# Designing an antibody Fv against a HigA2-like protein

The target is a HigA2-like helix-turn-helix domain-containing protein from a hydrothermal vent metagenome.

Target sequence: MSESYNNVWDALEDDPSKRGNLKIRSELLVSISEEIKNTGETQSHIAEVLGIKQPRVSALVKGKISMFSVDYLLDVAYKLGLHVSMQINDEQAANG

Starting Fv, with heavy (HC) and light (LC) chains each numbered sequentially: VH: EVQLQQPGPVLVKPGASVRMSCKASGYELDFLATNWVKQSHGKSLEWIGIISPYGGLTKYNQKFKGKATLTVDTSSSTAYMELNSLTSEDSAVYYCTRQHPFFSPEFYKNYWGQGTSVTVSS VL: DVVLTQTPLSLPVNIGDQASISCKSTKSLLNSEGNTLLDWYLQKPGQSPQLLIYLVSNRASGVPDRFSGSGSGTDFTLKISRVEAEDLGVYYCFQLAYEFTFGSGTKLEIK

Computed backbone of the complex, before any changes:
Amino acid sequence: MSESYNNVWDALEDDPSKRGNLKIRSELLVSISEEIKNTGETQSHIAEVLGIKQPRVSALVKGKISMFSVDYLLDVAYKLGLHVSMQINDEQAANG
Amino acid sequence: EVQLQQPGPVLVKPGASVRMSCKASGYELDFLATNWVKQSHGKSLEWIGIISPYGGLTKYNQKFKGKATLTVDTSSSTAYMELNSLTSEDSAVYYCTRQHPFFSPEFYKNYWGQGTSVTVSS
Amino acid sequence: DVVLTQTPLSLPVNIGDQASISCKSTKSLLNSEGNTLLDWYLQKPGQSPQLLIYLVSNRASGVPDRFSGSGSGTDFTLKISRVEAEDLGVYYCFQLAYEFTFGSGTKLEIK
């Protein structure tokens, strides 16, 4: 287990897989919320773009993290034109 | 924008419990956690613990385990702290502050409540 | 777990002096993502703490250029190049790399 925190989920959640999932979901939600804000579009228009109801757009903007899976948030990100890339690092291999 | 509202001063008797609130007004992301901080004698800040609105996850400073209990009501954007078995050493100002989950420069926000003064006196 | 030791505990200065405050950690505050998780707060008399410096050296919004932070690993310094009356109060370092803790505090007071 890492000794130092990389984010607040490391302080709150003991299960490493749950910490990783929460980190990714919160990262996606921050980016999605910021992208929606940056468009200047109404939530009604965003709902049309995403093919969802306006209350779910409101939930995305508010960061209702318990309502959304990583899969769902990735779909939303791509529909908004965000470019998502992943770095998957093996700490052992990186030290070589 | 976002303001954290805490109740005014409270006078309580030794052995009693007190519960104080920290209510956000204005817009904020739902997953922001709440830190609680004790200040004795106007000079020392002590971190009590943190609570997340996600699942009510908590982490306590070891010193305050058993003394403080943190809860949250996400529907009202209100965090709570209860202090039990009060003694004169619990007399202090208690602050709440919001915590963004990421430690990157673009996410730093400085939202502190004005503090609740608790006086424990017979 | 982590102890942050601030020196001095009290720092009397004249207006216009340079002030320097030390914060030393019992553990390195560098995390695995390359961030050093040390913040500085100022608490002015009768007020809530306010963020001055985050992540060692970044000034928070509205903080004047006379405030600067530096350091690495375990040793950190807050400097005020020319102290003004509005700078009076207690300065705290705060670490987020482990179970969160505040430093012992340094009271800046005018002679």

All structures and outcomes here come from computer modelling, and none has been checked by experiment.

1. The first variant is HC F31H/F103H, made on the starting design, which is the template until something outperforms it. F31 rests against target S26, V30, G63 and I65, while F103 lies along target Y5 through V8. Computed binding drops sharply. The model cannot place the variant reliably, so its contacts are unknown. Histidine may be too polar for one or both sites.

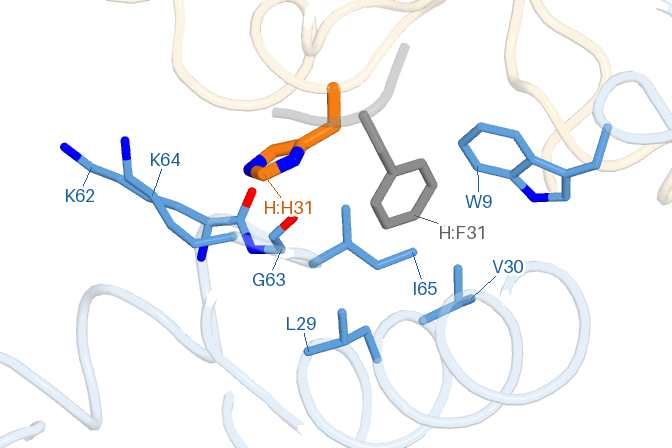
HC F31H, with the variant laid onto the earlier design's pose near target V30, G63 and I65; in the close-ups, old side chains are gray, new ones orange and target residues blue. Here and below, any dashes link polar atoms that lie close in one sampled model; some don't hold up in repeat predictions, and the text doesn't count them.

2. HC L57G removes a CDR-H2 side chain that leans on target L12. This variant is a poorer predicted binder. Glycine only grazes L12, so the likely cost is the loss of hydrophobic contact between the leucines.

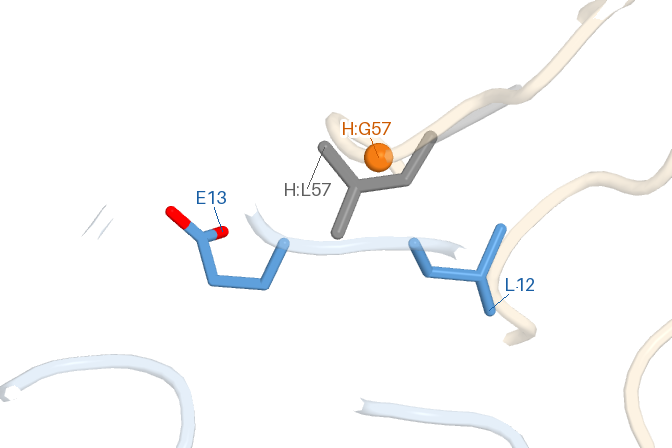
HC L57G beside target L12 and E13.

3. Next comes HC S52R with LC E99D. S52 brushes target W9 and L12, and E99 lightly touches target Y5. The pair is expected to hurt badly. No dependable binding mode emerges. A long, charged arginine might fit poorly beside those hydrophobic residues, but its effect cannot be separated from the aspartate's.

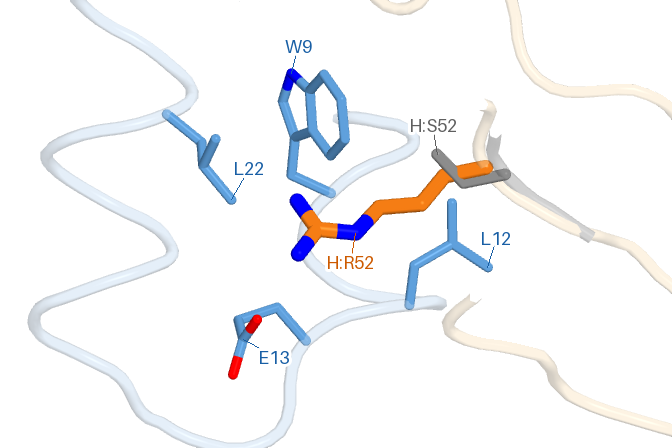
HC S52R near target W9, L12, E13 and L22.

4. LC E99L makes that CDR-L3 position, at the edge of target Y5, hydrophobic. Computed binding goes down. Leucine does settle against Y5, and HC Y54 gains a hydrogen bond to target R25, while HC Q99 loses target V8. These contacts do not clearly explain the decline.

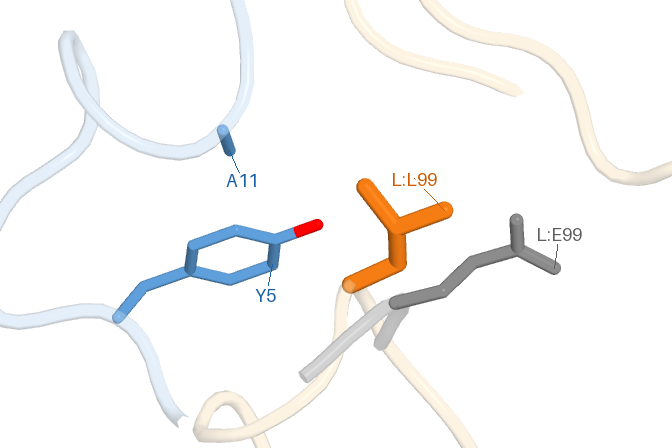
LC E99L with target Y5 and A11.

5. LC N35K puts a positive charge in CDR-L1, where the asparagine has no lasting contact with the target. The variant is a better predicted binder and becomes the template. Lysine makes no consistent contact either, though HC F102 now reaches target N7. Any benefit is probably indirect, perhaps through loop shape or charge.

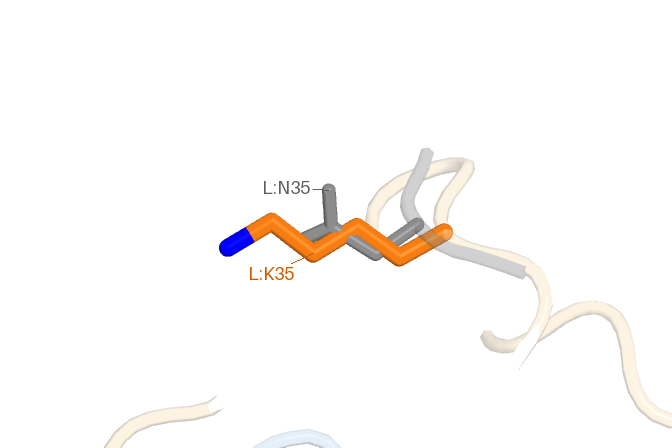
LC N35K, with no target residue close enough to be drawn.

6. HC H100W/F103D changes two CDR-H3 residues: H100, which skims target V8 and V30, and F103, which covers target Y5 through V8. Computed binding falls steeply. Tryptophan meets V30, but aspartate only brushes target N6, N7 and K23, and HC F102 loses target E27. Removing the F103 ring is a plausible cause, though the bulky tryptophan may share the blame.

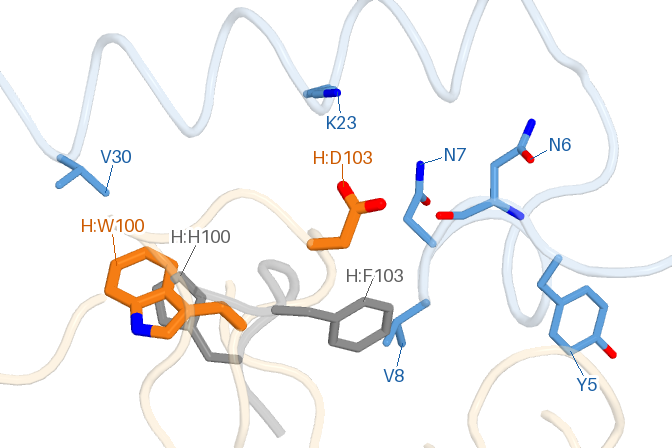
HC H100W/F103D with target Y5 through V8, K23 and V30.

7. In HC F102V/F103Y, the first phenylalanine starts out against target N7, S26 and E27, and the second along target Y5 through V8. Together the replacements are expected to hurt. Tyrosine keeps the F103 contacts, while valine holds S26 and E27 but misses N7. LC E33 gains a salt bridge to target K23. The smaller side chain at 102 may be responsible, although neither replacement is tried alone.

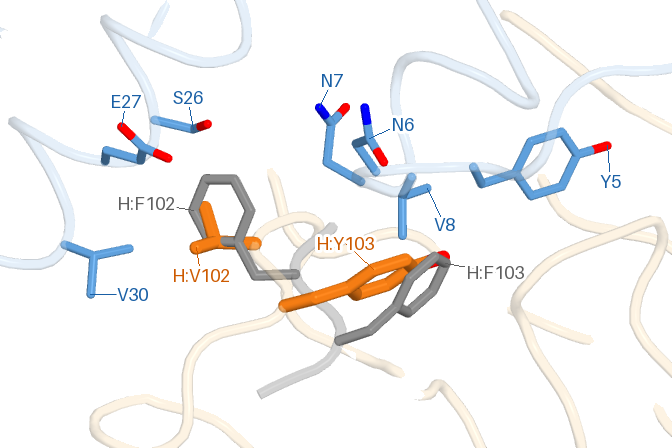
HC F102V/F103Y with target Y5 through V8, S26, E27 and V30.

8. HC A33V enlarges a CDR-H1 residue that makes no regular target contact. The result is a poorer predicted binder. Valine reaches target V8, but HC Q99 loses V8 and HC F102 loses target N7. The added bulk may displace its neighbours instead of filling empty space.

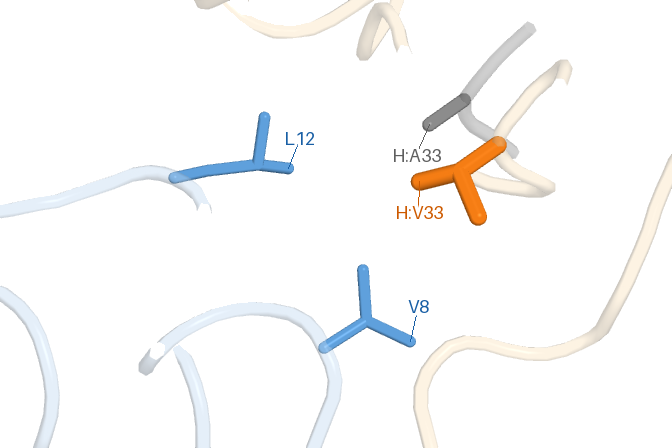
HC A33V near target V8 and L12.

9. HC L57T places a shorter, polar side chain at the contact with target L12. Computed binding goes down. Threonine still touches L12, and HC I50 and S52 join it there. Taken with the glycine result, this suggests that L12 prefers leucine's larger hydrophobic surface.

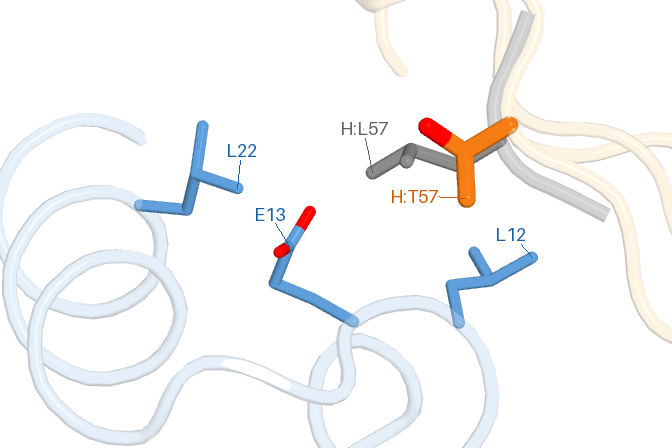
HC L57T with target L12, E13 and L22.

10. HC P101V alters a CDR-H3 residue that sits against target W9 and forms a backbone-to-backbone hydrogen bond with target V8. This replacement is expected to help, and it joins LC N35K in the template. Valine keeps both interactions and adds packing against V8, a likely source of the gain. HC S52 and P53 also close in on W9. Elsewhere, HC Y54 gains a hydrogen bond to the target K62 backbone, while HC D30 loses its own and its salt bridge to target K64.

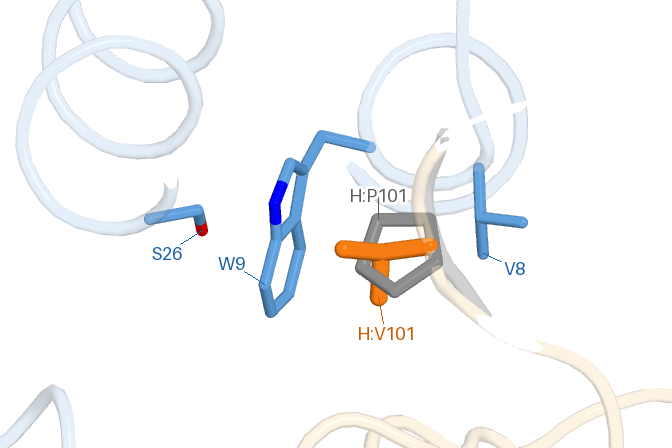
HC P101V with target V8, W9 and S26.

11. HC S52P is combined with LC Y98W. S52 now contacts target W9, and Y98 lies along target S2, E3 and S4. The variant is a much poorer predicted binder. Proline touches W9 and target L12, but HC P53 and L57 lose W9, and tryptophan misses S2. Proline may distort CDR-H2, or the larger ring may fit poorly.

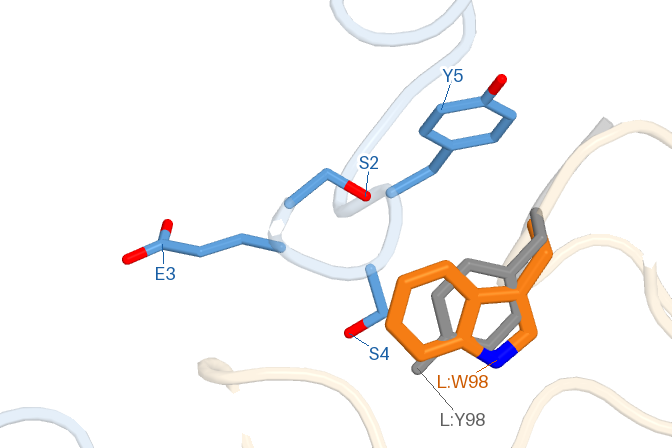
LC Y98W along target S2 through Y5.

12. HC L29S shrinks a CDR-H1 residue that has no stable target contact in this template. Computed binding is essentially unchanged, and the template stays. Serine just reaches target K62, while HC Y54 trades target K62 and K64 for W9 and L22. The leucine appears dispensable here.

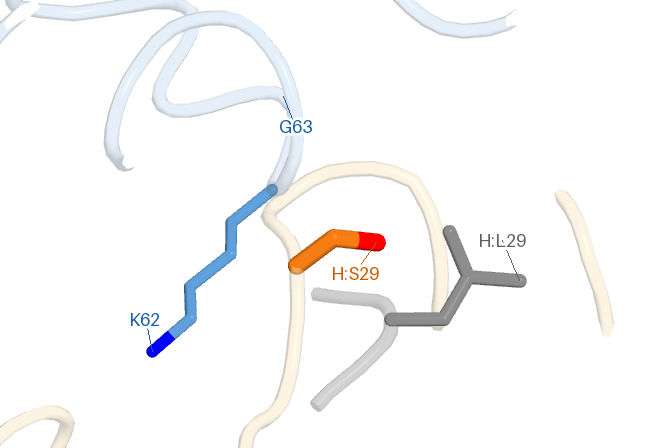
HC L29S near target K62 and G63, with the old binder laid onto the new pose.

13. HC V101S swaps out the valine that nestles against target V8 and W9. This is expected to hurt. The backbone hydrogen bond to V8 survives, but serine loses the packing against both residues, and HC S52 and P53 also leave W9. Since valine outperforms both proline and serine, the site seems to reward hydrophobic contact with V8 and W9 together.

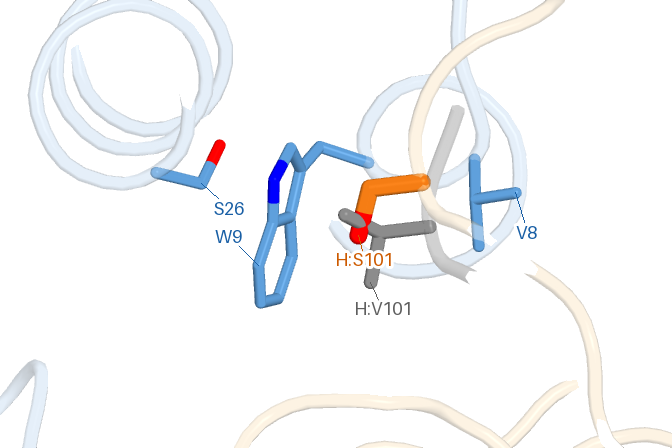
HC V101S with target V8, W9 and S26.

14. HC H100V replaces the histidine that lightly touches target V8 and V30. Computed binding goes down a long way. Valine retains only a faint contact with V8, and HC P53 loses target W9. Such modest direct contacts hardly explain the drop. Histidine may support the shape of CDR-H3, which would also fit the result for the H100W variant.

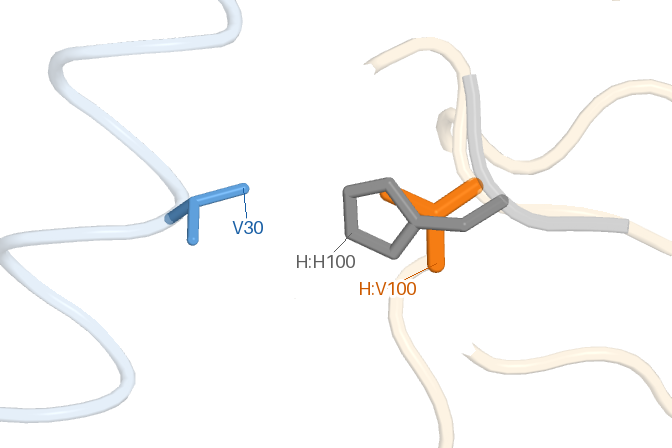
HC H100V near target V30.

15. This variant pairs HC Y54F with LC Y98K. Y54 hydrogen-bonds to the target K62 backbone and touches target G63 and K64, while Y98 covers target S2 through S4. It is a far poorer predicted binder. Phenylalanine contacts target G63 through I65 but lacks the hydroxyl for that bond, and lysine keeps only S2. Either loss could matter.

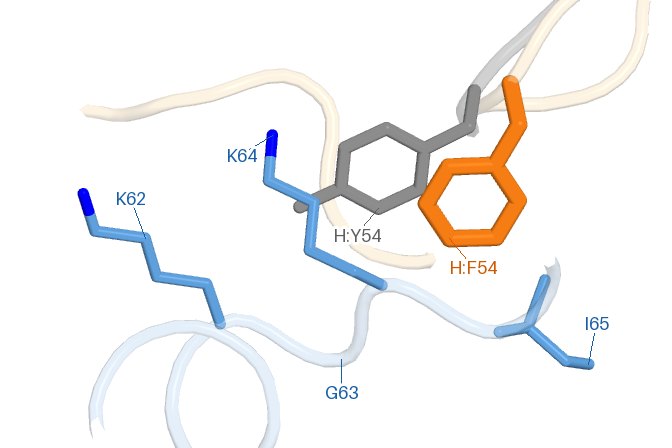
HC Y54F beside target K62 through I65.

16. HC L29S/F31L joins the serine tried earlier to a smaller hydrophobic residue at 31. HC L29 lacks a firm target contact, while F31 touches target L29, V30, S33 and G63. Computed binding goes up, and both replacements enter the template. Leucine rests on target S26, serine grazes target K62 and G63, and HC D30 regains its backbone hydrogen bond to K62 and salt bridge to K64. Because L29S alone is neutral, F31L probably drives the gain, by itself or with the serine, perhaps by letting CDR-H1 sit more comfortably.

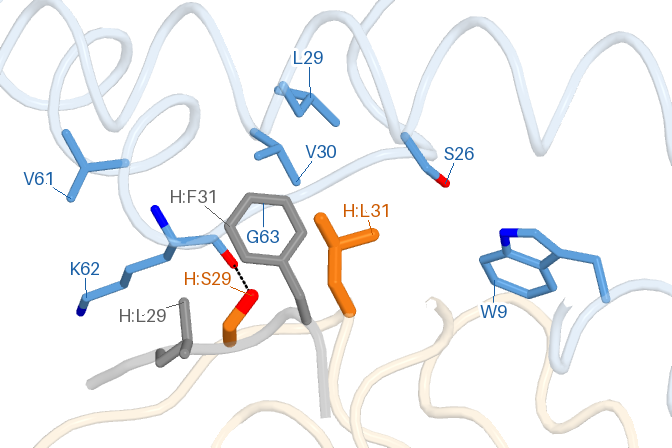
HC L29S/F31L with target S26, L29, V30, K62 and G63.

The best design carries HC L29S/F31L/P101V and LC N35K. It is a much better predicted binder than the start, with a confidently modelled interface.

Final Fv: VH: EVQLQQPGPVLVKPGASVRMSCKASGYESDLLATNWVKQSHGKSLEWIGIISPYGGLTKYNQKFKGKATLTVDTSSSTAYMELNSLTSEDSAVYYCTRQHVFFSPEFYKNYWGQGTSVTVSS VL: DVVLTQTPLSLPVNIGDQASISCKSTKSLLNSEGKTLLDWYLQKPGQSPQLLIYLVSNRASGVPDRFSGSGSGTDFTLKISRVEAEDLGVYYCFQLAYEFTFGSGTKLEIK

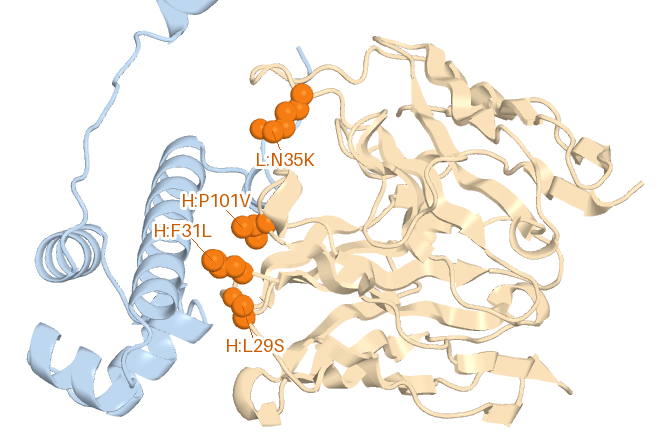
The final complex, with the target pale blue, the binder pale orange and side chains that differ from the start as orange spheres.

## What this target wants

The predictions favor hydrophobic partners for target V8, W9 and L12: valine at HC 101, which also keeps the backbone bond to V8, and leucine at HC 57. They favor retaining the aromatic residues HC F103 along target Y5 through V8, HC F102 against target N7 and the K23 to V30 helix face, HC Y54 by target W9 and L22, and LC Y98 by target E3 and S4. The evidence for these rings comes only from paired replacements. At HC 31, leucine is preferred when serine occupies HC 29.

Polar contacts complete the modelled interface, though they are not varied directly. HC D30 engages target K62 and K64, LC N31, S32 and A97 hydrogen-bond to target Y5 or N6, and LC E33 pairs with target K23. Lysine is favored at LC 35 despite making no steady contact.

The predictions argue against small or polar residues at HC 57 and 101, against replacing HC H100, and for caution with HC S52. Extra contact is not enough in itself: valine at HC 33 and leucine at LC 99 both touch more of the target, yet lower computed binding.